Engineer: The target is the bacterial DNA topology modulation protein FlaR: MKIQIIGYSGSGKSTLAKTLANHYNLPLLYLDAVNFYDNWQERTFEEKNAIVEKFLNDNPDGWVIDGNYSNIGKRRFEESDITIFLNYNRFYCYKMAKQRFKENKNKKRESCPCIETFDLGFRWWILYQSRTNKRRKKHIENLNKTKNIKLTFKNRKQLEKYLRKNNILN

The starting nanobody, numbered sequentially along its chain, is: QVQLQESGGGLVQAGGSLRLSCAASGSTLSTYDVGWYRQAPGKEREFVAAINSDGSTFYADSVKGRFTISRDNAKNTVYLQMNSLKPEDTAVYYCAVFRYDFGFRLYWGQGTQVTVSS

The two are predicted to dock like this:
């Protein structure tokens, strides 16, 4: 079983990816971890693509991949059995991102001059910059590249109903 | 680690122009969303302008038609062209960087002072 998860920032993609990988006992790849070295320097396109291609080759029987990057490891769209789009309301994603930021408040210390608060810059970005028509269209295009099962959830209640029906969530 | 260098601030007469620069090292800005914010003395920080990695631009109502944000990928720099400056544009201007799909990694620069005299 080969599963892709796409969606807006703050929608809980990585949490869902981990839940599905644990339930089905599948290898898991986060595309954000592919993007960066440990020091937050971005890898080259060739390096990113090589990592994803190796992951696909090493796991021919199944996987879970979390991330939106359509230009990296394009083969995953052809091989996927299921693509899940977390198409959540921007205000809900805002609330979830705020909660996650509070939970990680004291984990970003001297190694990174990171923002310690849920500031105006990030609030503006998550509500407006991440929600352009271009970015919505890109998500829909990526979902439609999947040949097999395409799932769209507009809220967490719909997702939880699906997970319970499939015995993934109690 | 991404490091941001802001420049181009200064003193200018009302009606004048300045161009602010936000240059990055340690990463390629072309894949990031970049925003400009400002803070006047005694006021809260406010949004000014932003440019997404896909080229989409955003402006606060107070600066529309006067300010232009642009990106030069060859120089790894984002610019804020500020024309027809007014005394109320006086503030410290900050550059902020966001990753499109992983938006909780935010860097702020130290800021650059813009002062518009009447």

Analyst: All structures and effects here come from computational prediction, not measurement.

Engineer: Is S56L+F102Y+R105W+L106V deleterious to binding?

Analyst: Yes, it is predicted to be severely deleterious. In the parent sequence, CDR3 residues F102 and R105 rest against target D32 and W40, while S56 in CDR2 and L106 in CDR3 only graze the target. The variant has no reliable modelled placement, so no single mutation can be blamed. The parent sequence stays.

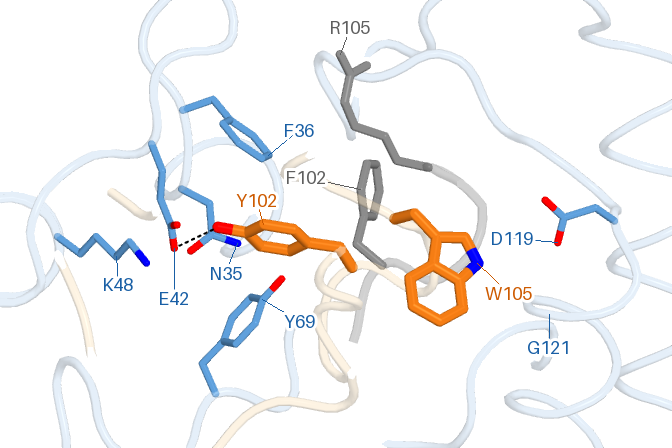
F102Y and R105W near target F36, E42 and Y69, with old side chains gray, new ones orange and target residues blue. Only one of the repeated predictions is pictured each time, with dashes for its possible hydrogen bonds; the text follows the consensus of the predictions, so the two can differ.

Engineer: What's the effect of R105F alone?

Analyst: Neutral, by prediction. Phenylalanine lies against target W40 just as arginine does, which suggests that this contact needs side-chain surface more than positive charge. R105 is retained.

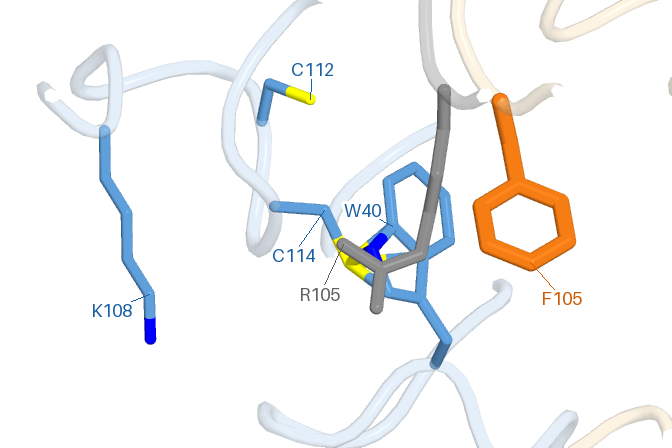
R105F with target W40, K108 and C112.

Engineer: How does binding shift, if at all, with L29Y+L106S?

Analyst: Predicted binding shifts upward. L106 only brushes target D119 and F122, whereas serine's hydroxyl hydrogen-bonds to D119, a plausible gain beside an acidic group. CDR1 position 29 makes no steady contact before or after, though the two mutations aren't tested separately. Both enter the parent sequence.

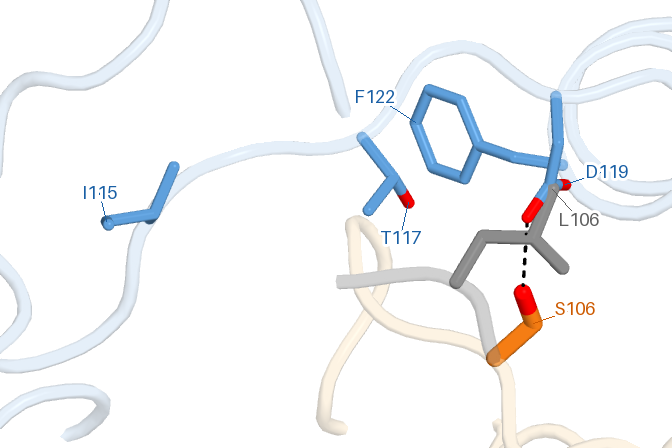
L106S with target T117, D119 and F122.

Engineer: How does T28I+F98L+F102D+F104G alter recognition of the target?

Analyst: Modelled recognition improves. In CDR3, D102 trades phenylalanine's broad packing for a salt bridge to target K13, despite sitting near the like-charged target D32. L98 still packs against target F122 and W125, while G104 gives up most of an aromatic ring's contacts. I28 in CDR1 loses a faint touch on target E42. The salt bridge may help, but the credit is shared, and all four are carried forward.

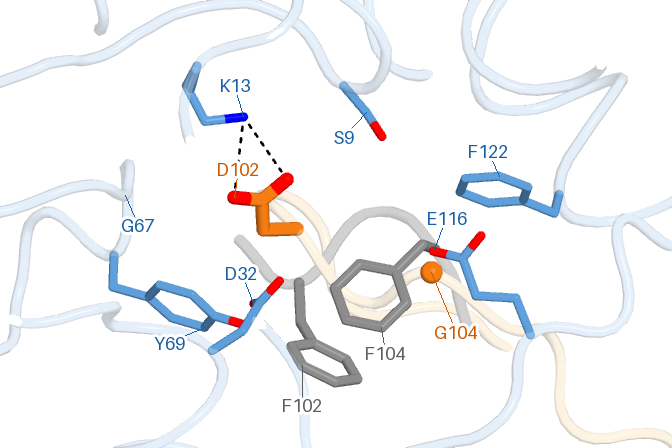
F102D and F104G with target K13, D32, E116 and F122.

Engineer: Is R99V deleterious?

Analyst: No, it is predicted to be advantageous. This CDR3 position loses its salt bridge to target E42 but keeps its packing against target F36. Binder Y29 and S30 now form backbone hydrogen bonds to E42, and Y29 meets target R43. The shorter side chain may free E42 for CDR1. V99 joins the parent sequence.

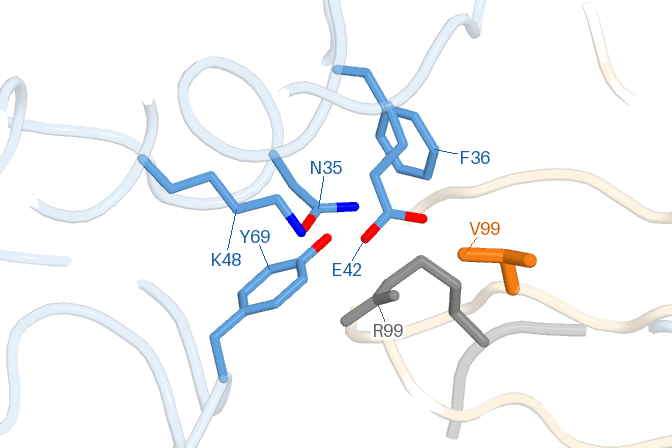
R99V with target F36, E42 and Y69.

Engineer: What does D33T+S106H do?

Analyst: Negative, and strongly so in the prediction. D33 in CDR1 hydrogen-bonds to target W125 and forms a salt bridge with target R135, an ion pair threonine cannot make. S106 supplies a bond to target D119. No dependable complex emerges to show which change matters more, and neither is kept.

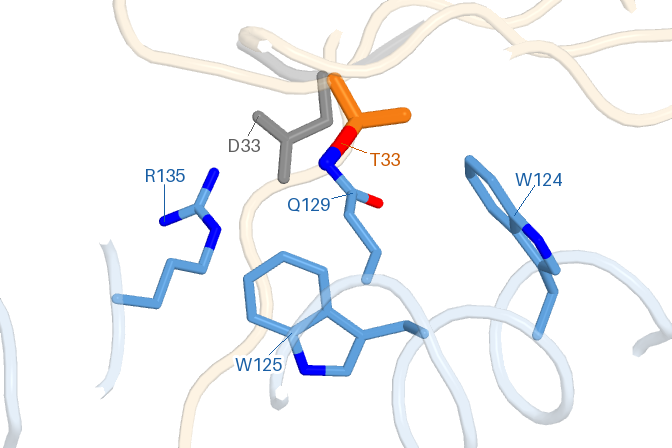
D33T with target W125, Q129 and R135.

Engineer: Which way does binding move with Y29R+L98Y+D102E+G103K?

Analyst: Downward, as computed. R29 loses tyrosine's packing along target E42, R43 and T44. In CDR3, K103 reaches target C112 and E116 but approaches positive target R109, and glycine's backbone bond to target D32 disappears. E102 preserves the salt bridges to target K13 and R100, and Y98 still contacts target W125. Positions 29 and 103 therefore look the likelier causes. The parent sequence stands.

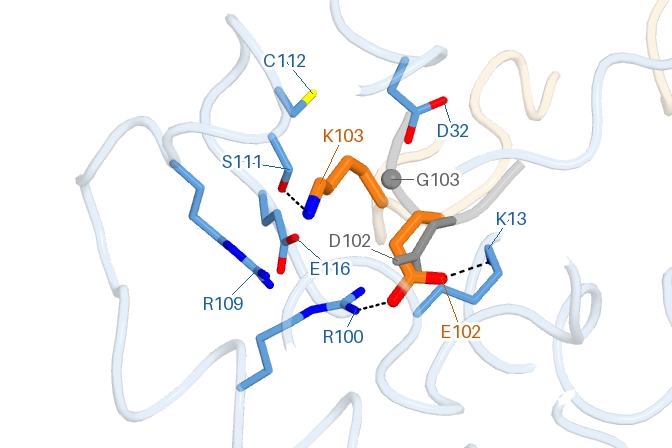
D102E and G103K with target K13, D32, R100, R109 and E116.

Engineer: What does G103R+Y107N do to recognition?

Analyst: Predicted recognition worsens sharply. R103 gains a salt bridge to target E116, but lies close to target R100 and R109, both positive, and loses the backbone bond to target D32. N107 in CDR3 drops tyrosine's hydrogen bond to the backbone of target W40. The CDR1 backbone bonds to target E42 also go. Either mutation could be responsible, and both are discarded.

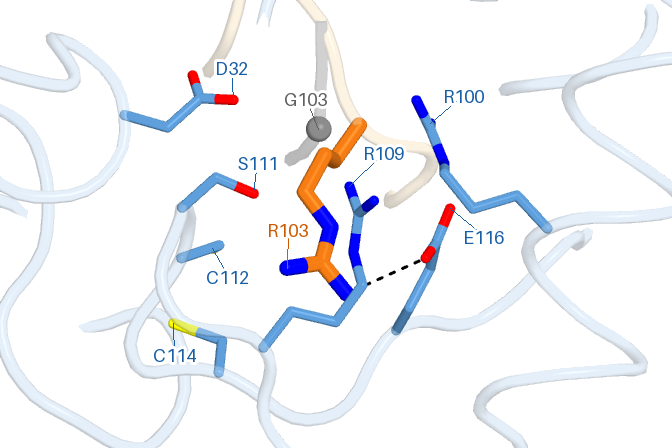
G103R with target D32, R100, R109 and E116.

Engineer: Is Y29L+G104Y harmful to binding?

Analyst: Yes, the predicted harm is large. Y104 adds hydrogen bonds and packing around target A97 and R100, where glycine has no contact. But L29 no longer holds the target E42–T44 stretch, and binder S30 loses its bonds to E42. Tyrosine at 29 may now be important, or bulk at 104 may displace the loops. The parent sequence is unchanged.

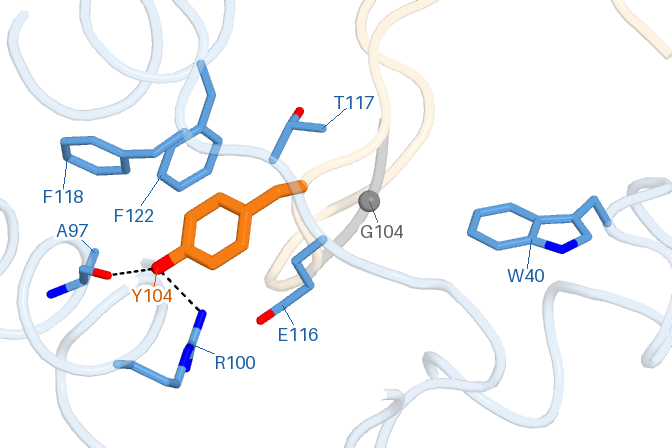
G104Y with target A97, R100, E116 and F122.

Engineer: And the effect of D54E+F58N+D101S+R105Q?

Analyst: Negative, with a large predicted drop. All four positions touch the target in the parent sequence. In CDR2, D54 meets target K134, and F58 lies across target W124, Y128, Q129 and T132. In CDR3, D101 hydrogen-bonds to target N68 and Y69, and R105 rests on target W40. The variant cannot be placed confidently, so the cause is unresolved and nothing carries forward.

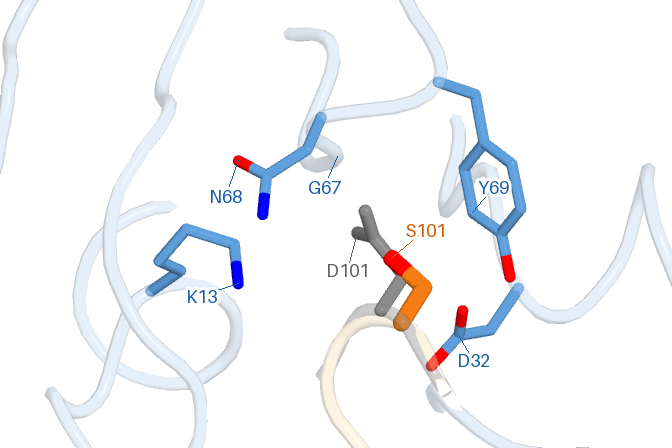
D101S with target D32, N68 and Y69.

Engineer: Does binding shift with Y100M+G103K?

Analyst: It is predicted to shift far downward. Binder Y100 in CDR3 packs against target F122 and W125, whereas methionine contacts a different patch, including target F36, W40 and P113. K103 replaces the backbone bond to target D32 with a salt bridge. Losing the aromatic packing or the glycine's flexibility could outweigh that ion pair. Neither mutation is adopted.

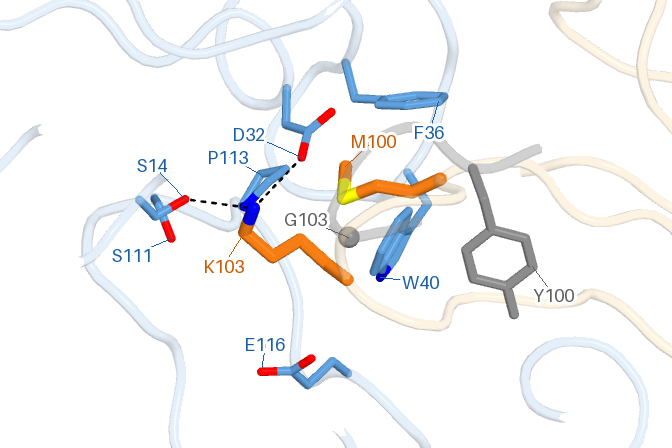
Y100M and G103K with target D32, F36, W40 and E116.

Engineer: How is recognition altered by Y29H+D54L+F58N+Y100I?

Analyst: It becomes much worse in the model. I100, like methionine, abandons target F122 and W125. N58 hydrogen-bonds to target Q129 but loses the contacts with aromatic target W124 and Y128. H29 only skims target E42, while L54 keeps the backbone bond to target K134. Binder D33 also loses its bonds to target W125 and R135. Removing large aromatic side chains may be the common problem, and the parent sequence stays.

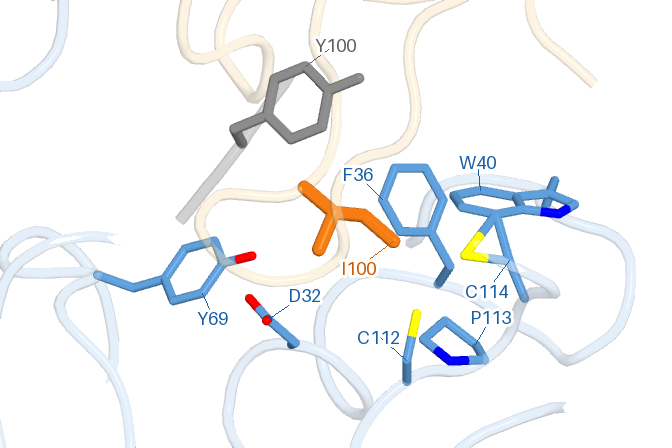
Y100I with target D32, F36, W40 and P113.

Engineer: Is S106H deleterious on its own?

Analyst: Yes, predicted binding falls. Histidine exchanges the hydrogen bond to target D119 for packing and bonds to the backbone of target G121 and F122. Binder L98 and Y100 lose contact with G121 and F122 respectively, so the ring may crowd its neighbours. The drop is smaller than with D33T+S106H, suggesting that D33T adds harm there. S106 remains.

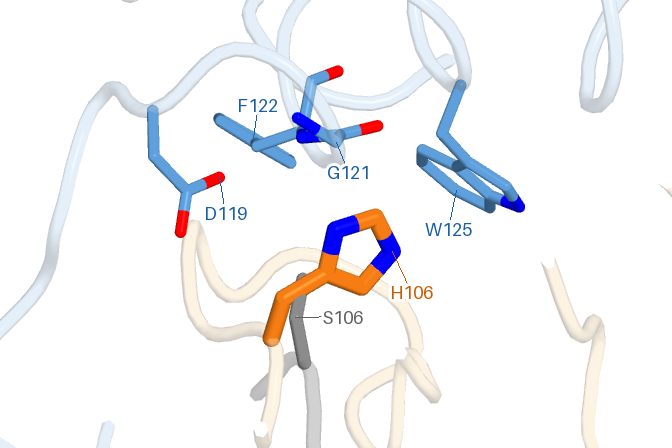
S106H with target D119, G121 and F122.

Engineer: How does F58E+D102E affect binding?

Analyst: Negatively, by a wide predicted margin. E58 merely brushes target T132, giving up phenylalanine's packing, and a carboxylate is probably a poor match for the aromatic surface there. E102 keeps both salt bridges but loses its bonds to target S9. CDR1 also loosens from target E42. Position 58 is the likelier cause, though it isn't isolated. Neither change is kept.

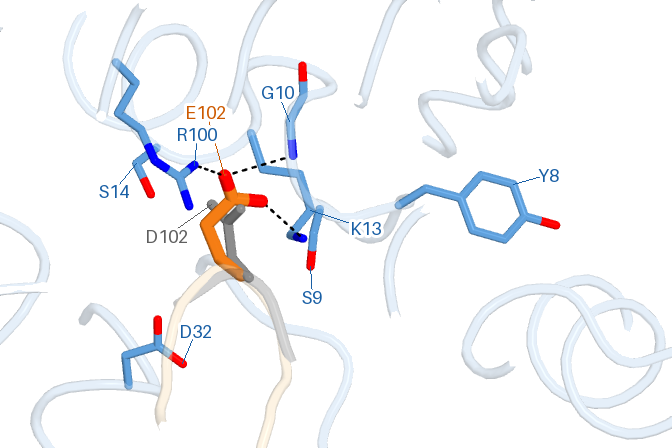
D102E with target S9, G10, K13 and R100.

Engineer: Is there any shift in binding with V34Y?

Analyst: Essentially none is predicted. This CDR1 position goes from a faint touch on target Q129 to a hydrogen bond with it, but the bond uses the binder's backbone rather than the new ring. Binder Y29 and S30 lose their backbone bonds to target E42, perhaps offsetting the gain. V34 stays.

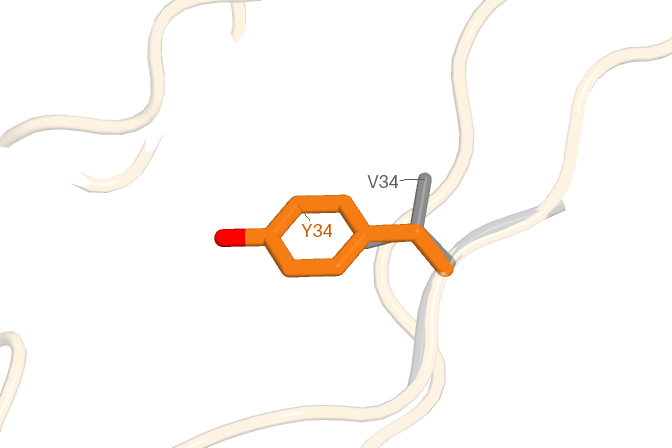
V34Y, with no target residue close enough to be drawn.

Engineer: Which design is best overall?

Analyst: The one carrying T28I+L29Y+F98L+R99V+F102D+F104G+L106S. It has a confident modelled interface and is predicted to bind far better than the start: QVQLQESGGGLVQAGGSLRLSCAASGSIYSTYDVGWYRQAPGKEREFVAAINSDGSTFYADSVKGRFTISRDNAKNTVYLQMNSLKPEDTAVYYCAVLVYDDGGRSYWGQGTQVTVSS

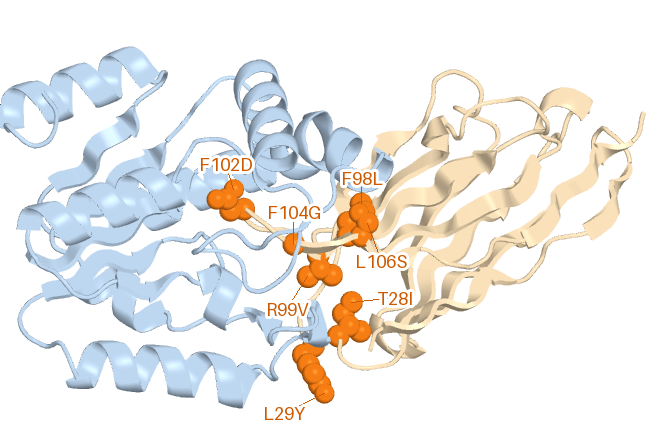
The whole final complex, with the target pale blue, the binder pale orange and side chains that differ from the start as orange spheres.

Engineer: What does this target want from a binder?

Analyst: The predictions favor aromatic packing on its helical surface, with binder F58 against target W124 and Y128, and binder Y100 against target F122 and W125. They also favor acidic side chains facing its positive residues: binder D33 with target R135, and binder D102 with target K13 and R100. Binder N52 and D101 add hydrogen bonds to target Q129 and N68 respectively.

Compact residues suit the rest of the CDR3 positions that change: valine at 99, which appears to let binder Y29 and S30 engage target E42, glycine at 104, and serine at 106 for target D119. Binder position 105 accepts arginine or phenylalanine against target W40.

The predictions argue against histidine at 106 and, on evidence from combined mutations only, against losing D33, replacing the aromatics at 29, 58 or 100, or putting a long basic side chain in place of G103. New contacts are no guarantee of improvement when they displace existing ones.